Client: My target is a LysR-family transcriptional regulator from Marinomonas: MLNTQHLMTYKALVETGSFTQTAKQLGLTQPAISQHIQKLEKELGESLLIRHGRRIELTPAGQVLLKHIDQLEVCYRDFMTSWERVAEHAH

My starting nanobody is: EVQLVESGGGVVQPGGSLRLSCAASGFDIYFYPMSWVRQAPGKGPEWVSSISASSGRTLYADSVKGRFTISRDNSKNTLYLQMNSLRPEDTALYYCARDLIIIDDPPGSGEFDHSSQGTLVTVSS

Modelled complex:
Amino acid sequence: MLNTQHLMTYKALVETGSFTQTAKQLGLTQPAISQHIQKLEKELGESLLIRHGRRIELTPAGQVLLKHIDQLEVCYRDFMTSWERVAEHAH
Amino acid sequence: EVQLVESGGGVVQPGGSLRLSCAASGFDIYFYPMSWVRQAPGKGPEWVSSISASSGRTLYADSVKGRFTISRDNSKNTLYLQMNSLRPEDTALYYCARDLIIIDDPPGSGEFDHSSQGTLVTVSS
């Protein structure tokens, strides 16, 4: 099963559009962000990013992964909503 | 092929409103940061607004905050700029642009890999 921390690092990178900003937001170094991405790529057997000089684009595999992370977030939100109903019934 | 085609420019009185559209083809705008840029006559390009990939977080230049709203419709693969309370200094050629993830710079600070030709917005009494 893919590491959740690595998945969140990947999504944060896509959302910020910047390795520097992602490192700042997550309290990580740029090498640590790269390492998280490399571990995902190794486990999946596909490159997630394509470099164009100083710019990076998502591969088709990277786009598929992002959509699945979005689905995981929906699932988490649904859980938290259901959990609020448990908390409301607690005495 | 990546194409960006904008529309919605025109002449409007001060205080008026316009909505610009930017139809994208050849890629899914969900996966790319998208921006609006304007260029007034005799001036260089000025970044106006950006919307991030995925979550769609928005950023605005100080000169347009509270007056302009960037949005997108992923099902139509289209980017929008709602411009309200328009002023004569908003007169410019407006174009949309696609960006990529950058290693060291914030979004909207650098070179775009694709941009539209532009639509003229004129604000005059």

How does it sit, numbering each chain sequentially?

Consultant: Binder Tyr30 and Phe31 rest against target Leu66 and Lys67, while binder Ser54 and Ser55 meet target Glu15. Binder Ile101 nestles among target Leu13, Gly17 and Ile56, and its loop forms backbone hydrogen bonds with target Gly17, Arg54 and Ile56. All structures and outcomes here are a model's predictions, plausible but unmeasured.

Client: In the first round, would you expect glycine 56 to serine with isoleucine 101 to leucine to help the binder engage?

Consultant: No, they should hinder engagement. Binder Gly56 has no steady contact, whereas Ile101 fills a hydrophobic patch that leucine's different branching may suit less well. The variant has no reliable pose, so the starting sequence remains the working design.

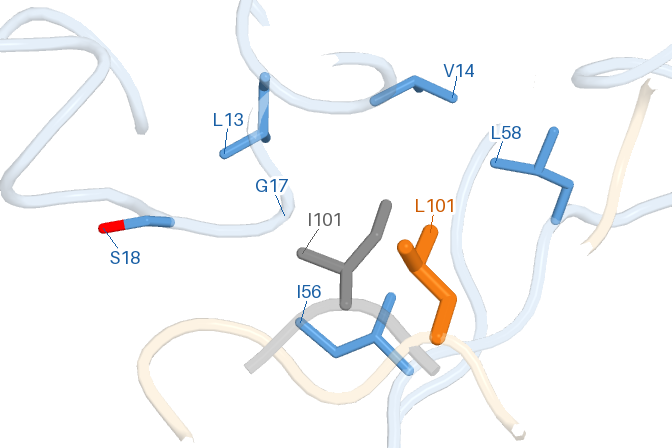
Binder isoleucine 101 (gray) to leucine (orange), with target Leu13, Gly17 and Ile56 in blue. Throughout, dashed lines are the polar contacts of just the one model drawn; the text follows the consensus of the predictions, so the two can differ.

Client: Does serine 54 to lysine with aspartate 99 to glutamate bind more tightly or more loosely?

Consultant: Far more loosely, the model predicts, with no dependable placement. Lysine may crowd serine's spot between target Glu15 and Leu66, and the longer glutamate may disturb aspartate's salt bridge to target Arg55.

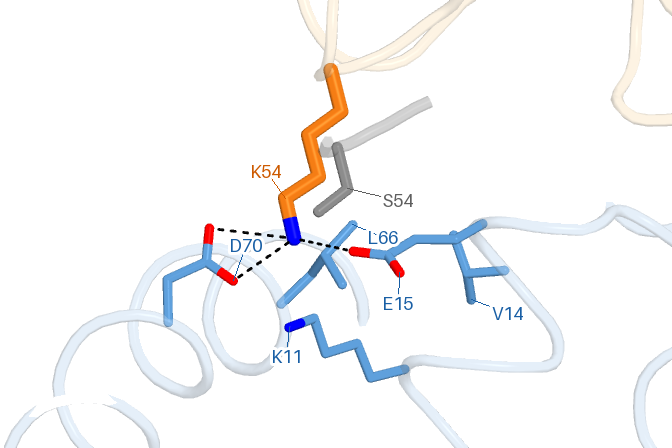
Binder serine 54 to lysine, near target Glu15, Leu66 and Asp70.

Client: Describe the affinity change from tyrosine 32 to phenylalanine, leucine 100 to alanine and isoleucine 103 to glutamate.

Consultant: Predicted affinity rises, and this becomes the working design. Binder positions 32 and 100 lose contact with target Glu57, but the new glutamate bridges to target Arg51 and lies against target Phe19. Those gains may outweigh the losses, though no substitution is isolated.

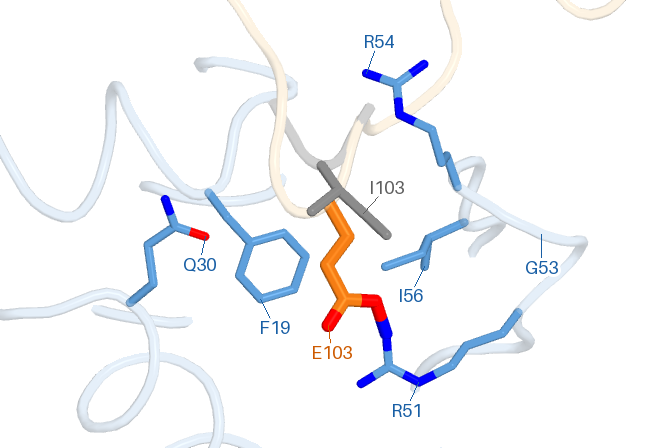
Binder isoleucine 103 to glutamate, near target Phe19, Arg51 and Ile56.

Client: How would binding shift with isoleucine 101 to histidine and glutamate 103 to phenylalanine?

Consultant: It would likely weaken greatly, and no convincing pose emerges. Histidine brings a polar ring to a hydrophobic patch, while phenylalanine cannot keep the salt bridge to target Arg51. Either could contribute.

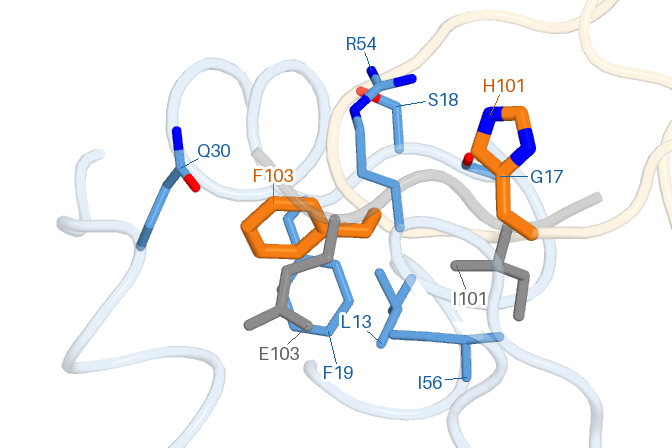
Binder isoleucine 101 to histidine and glutamate 103 to phenylalanine, overlaid on the earlier pose near target Leu13, Phe19 and Ile56.

Client: Would you expect isoleucine 102 to arginine with glutamate 103 to isoleucine to help?

Consultant: Yes, they should help, and both carry forward. The bridge to target Arg51 goes, but the loop's backbone gains hydrogen bonds to target Ser18, Phe19 and Thr20. That pairing may compensate for placing arginine near the likewise positive target Arg55.

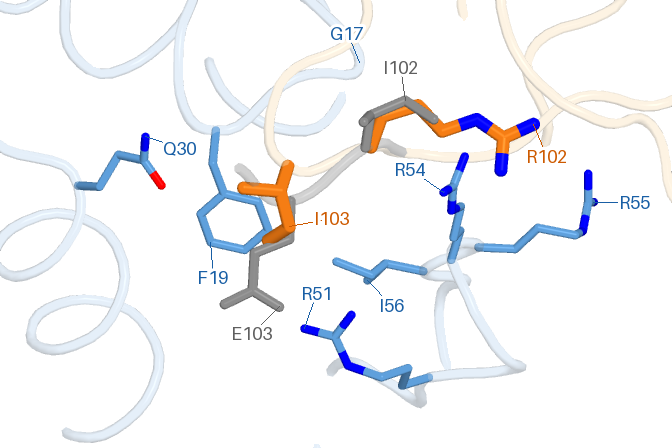
Binder isoleucine 102 to arginine and glutamate 103 to isoleucine, near target Gly17, Phe19 and Arg55.

Client: Does arginine 102 to glutamate bind more tightly or more loosely than the working design?

Consultant: Much more loosely, by prediction. The backbone bonds to target Gly17 and Phe19 persist, and the like-charge pairing with target Arg55 disappears, so these contacts don't explain the drop.

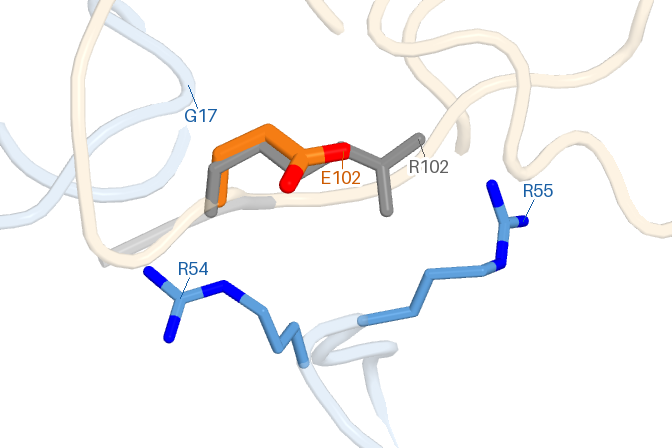
Binder arginine 102 to glutamate, near target Gly17, Arg54 and Arg55.

Client: Describe the affinity change from serine 54 to valine.

Consultant: Predicted affinity falls sharply, and the binder cannot be placed reliably. Serine sits against target Leu66, where there is probably too little room for a branched, nonpolar side chain.

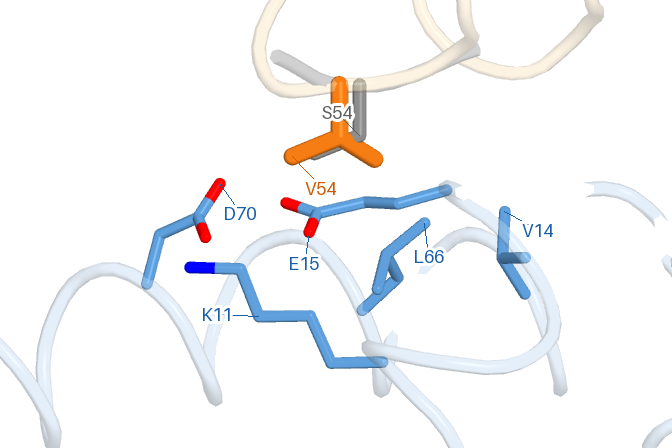
Binder serine 54 to valine, near target Glu15, Leu66 and Asp70.

Client: How would binding shift with proline 106 to glutamine?

Consultant: It would probably strengthen, so glutamine joins the working design. Neither residue steadily touches the target. Elsewhere, binder Arg57 meets target Thr16, and binder Arg98 gains a backbone hydrogen bond with target Arg55. Removing proline's rigid ring may let the loop settle differently.

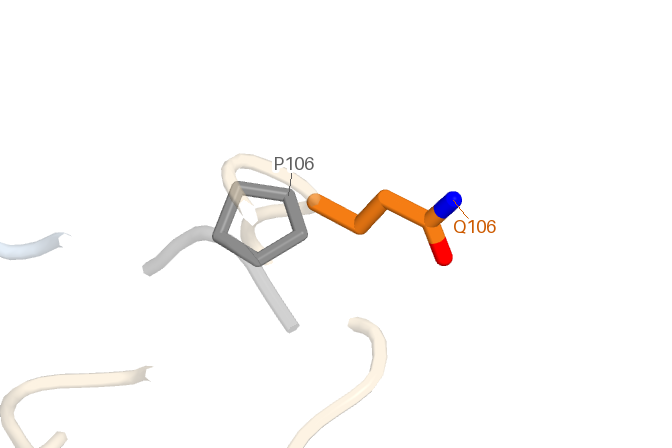
Binder proline 106 to glutamine, with the old binder overlaid on the new pose and no target residue close enough to draw.

Client: Would you expect aspartate 105 to glutamine with phenylalanine 112 to glutamine to help?

Consultant: No, they should hinder engagement severely, leaving no trustworthy pose. The aspartate rests on target Ser18, while the phenylalanine only grazes target Arg55. Its ring might support the binder's own loop, but the effects cannot be separated.

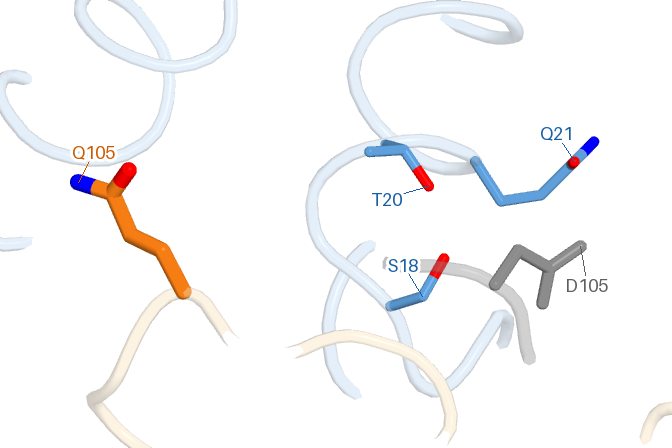
Binder aspartate 105 to glutamine, overlaid on the earlier pose near target Ser18, Thr20 and Gln21.

Client: Is binding tighter or looser with aspartate 99 to glutamine and alanine 100 to asparagine?

Consultant: It is predicted to be far looser. Asparagine touches target Arg55 as alanine does, but binder position 99 loses its backbone hydrogen bond with that residue and merely brushes target Thr16 and Gly17. The loop's base may be shifting.

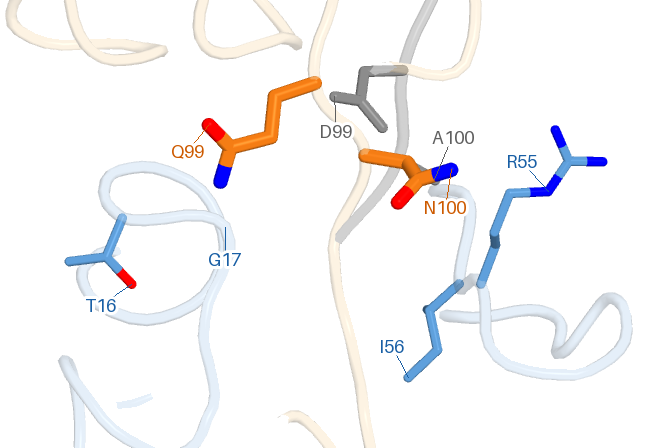
Binder aspartate 99 to glutamine and alanine 100 to asparagine, near target Thr16, Gly17 and Arg55.

Client: Describe the affinity change from phenylalanine 32 to tyrosine with alanine 100 to leucine.

Consultant: Predicted affinity rises, and both starting residues return to the working design. Tyrosine's hydroxyl adds a hydrogen bond to target Glu57, and leucine reaches target Glu57 as well as Arg55. Both plausibly contribute.

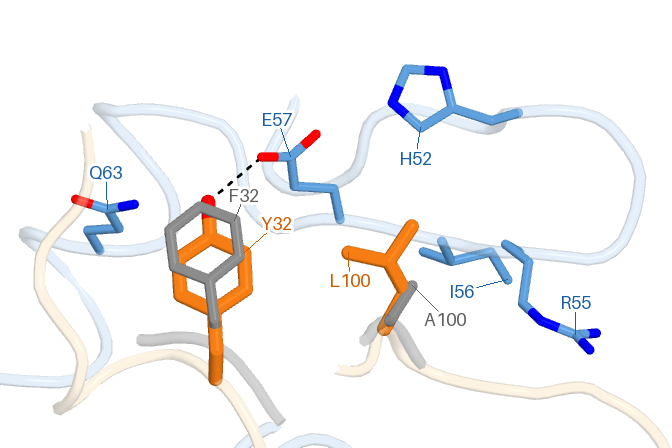
Binder phenylalanine 32 to tyrosine and alanine 100 to leucine, near target Arg55 and Glu57.

Client: How would binding shift with serine 54 to glycine and aspartate 105 to lysine?

Consultant: It would likely weaken. Glycine gives up serine's hydrogen bonds to target Glu15 and Asp70 and scarcely reaches target Leu66. Lysine keeps the backbone bond to target Ser18, though its reversed charge could also matter.

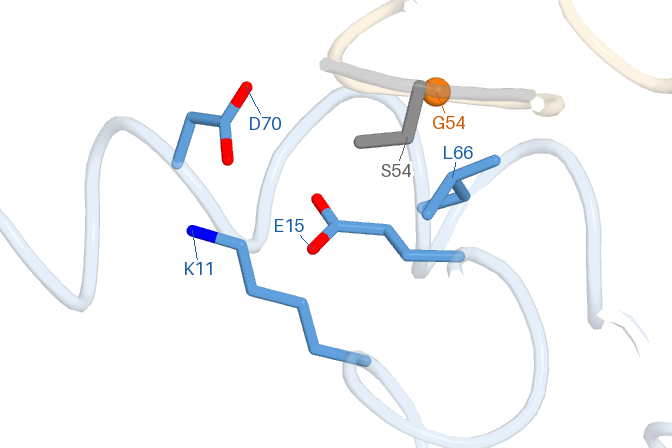
Binder serine 54 to glycine, near target Glu15, Leu66 and Asp70.

Client: Would you expect leucine 100 to serine with isoleucine 101 to leucine to help?

Consultant: No, they should hinder engagement badly. Serine falls short of target Glu57, and binder Tyr32 loses its hydrogen bond there. Binder Leu101 trades target Leu13 and Phe19 for Val14 and Leu58, suggesting that shape matters alongside hydrophobicity.

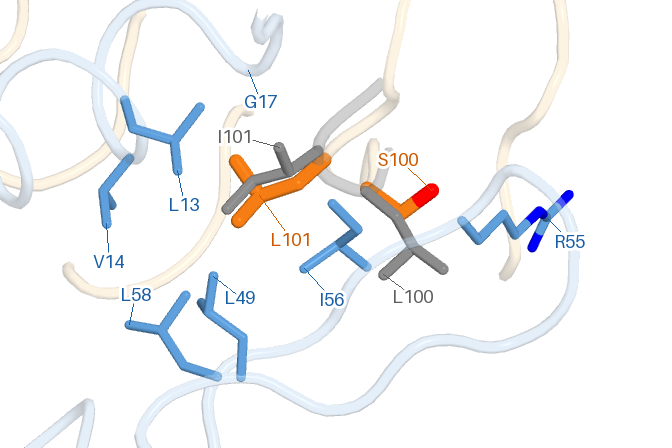
Binder leucine 100 to serine and isoleucine 101 to leucine, near target Leu13, Val14, Arg55 and Leu58.

Client: Does aspartate 105 to arginine with proline 107 to asparagine bind more tightly or more loosely?

Consultant: Far more loosely, in the model. Aspartate's backbone bond to target Ser18 and proline's contact with target Gly17 both vanish without replacement, so this stretch may lift away.

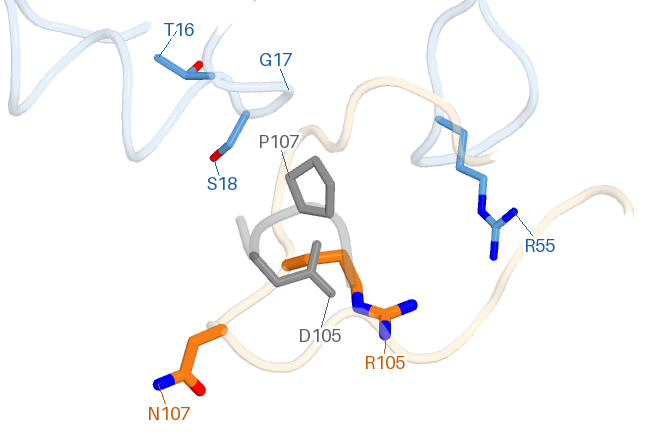
Binder aspartate 105 to arginine and proline 107 to asparagine, near target Gly17 and Ser18.

Client: Describe the affinity change from arginine 102 to threonine with proline 107 to isoleucine.

Consultant: Predicted affinity falls. Threonine keeps the backbone bonds, and isoleucine still touches target Gly17. The cost may lie in losing arginine's packing against target Arg55, or binder Ser54's hold on target Glu15.

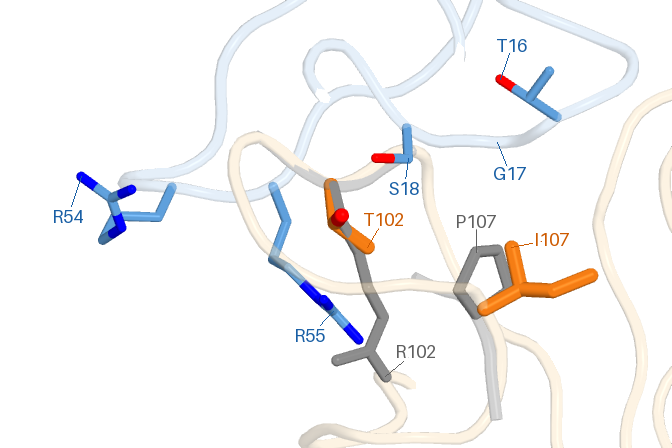
Binder arginine 102 to threonine and proline 107 to isoleucine, near target Gly17 and Arg55.

Client: How would binding shift if the binder took on arginine 57 to tyrosine and isoleucine 103 to tyrosine?

Consultant: It would likely weaken. Binder Tyr103 gains packing and a hydrogen bond to target Arg51. However, target Glu15 loses its salt bridge with binder Arg57 and its bond with binder Ser54, which may cost more.

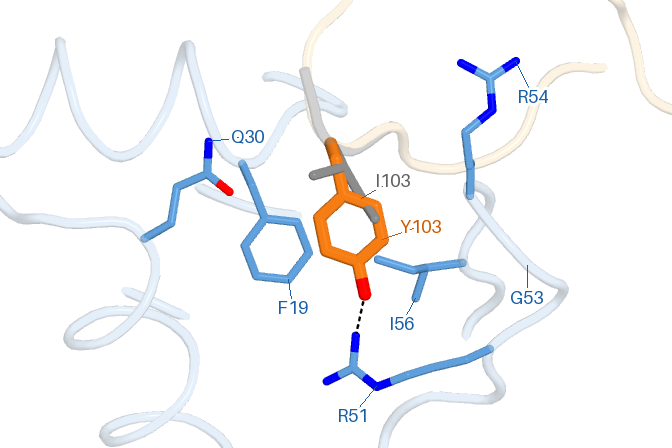
Binder isoleucine 103 to tyrosine, near target Phe19, Arg51 and Ile56.

Client: Would you expect isoleucine 101 to asparagine with aspartate 105 to serine to help?

Consultant: No, they should hinder engagement greatly, and the pose becomes uncertain. Polar asparagine probably suits target Leu13, Phe19 and Ile56 poorly. This round cannot separate that from replacing the aspartate beside target Ser18.

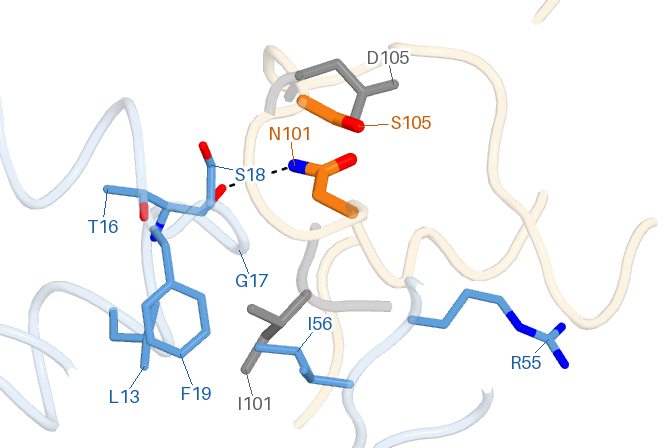
Binder isoleucine 101 to asparagine and aspartate 105 to serine, near target Leu13, Ser18, Phe19 and Ile56.

Client: Is binding tighter or looser with tyrosine 30 to histidine and serine 52 to histidine?

Consultant: It is expected to be much looser. Binder His30 loses tyrosine's packing against target Lys67 and hydrogen bond to target Asp70, perhaps through shorter reach. Binder His52 bonds to the backbone of target Glu15, which serine only skims, but binder Ser55 loses its bond to that residue.

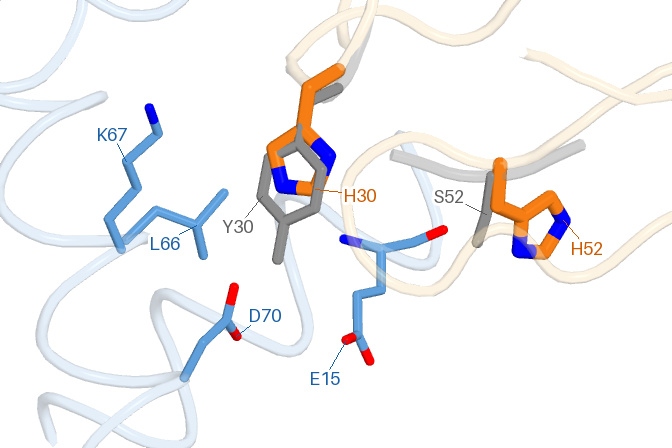
Binder tyrosine 30 to histidine and serine 52 to histidine, near target Glu15, Lys67 and Asp70.

Client: Which design ranks best overall?

Consultant: The working design from round eleven: EVQLVESGGGVVQPGGSLRLSCAASGFDIYFYPMSWVRQAPGKGPEWVSSISASSGRTLYADSVKGRFTISRDNSKNTLYLQMNSLRPEDTALYYCARDLIRIDDQPGSGEFDHSSQGTLVTVSS

It differs from the start only by isoleucine 102 to arginine and proline 106 to glutamine, yet its predicted binding is far better, with a confidently modelled interface.

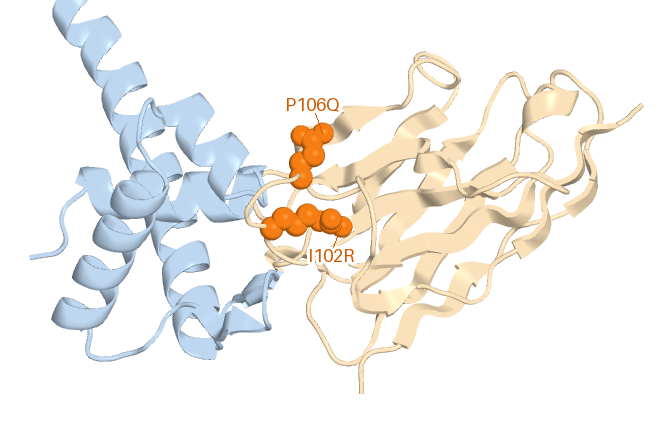
The final complex, with the target pale blue, the binder pale orange and side chains differing from the start as orange spheres.

Client: What does this target want from a binder?

Consultant: The predictions favor a loop whose backbone pairs with target Gly17 through Thr20 and Ile56, with binder Ile101 in the hydrophobic patch. Along that loop, they prefer arginine to glutamate at 102 and glutamine to proline at 106, and the best design retains Asp99, Ile103, Asp105 and Pro107.

Around it, they favor aromatic binder Tyr30 and Phe31 against the helix bearing target Lys67, and binder Tyr32 and Leu100 reaching target Glu57. Small, polar binder Ser54 links target Glu15 and Asp70, while binder Ser55 and Arg57 also hold that glutamate.

The clearest things to avoid in the binder are valine at 54 and glutamate at 102. Replacing Tyr30, Ile101, Asp105 or Pro107, or putting an aromatic ring at 103, also looks unfavorable, though that evidence comes only from combined substitutions.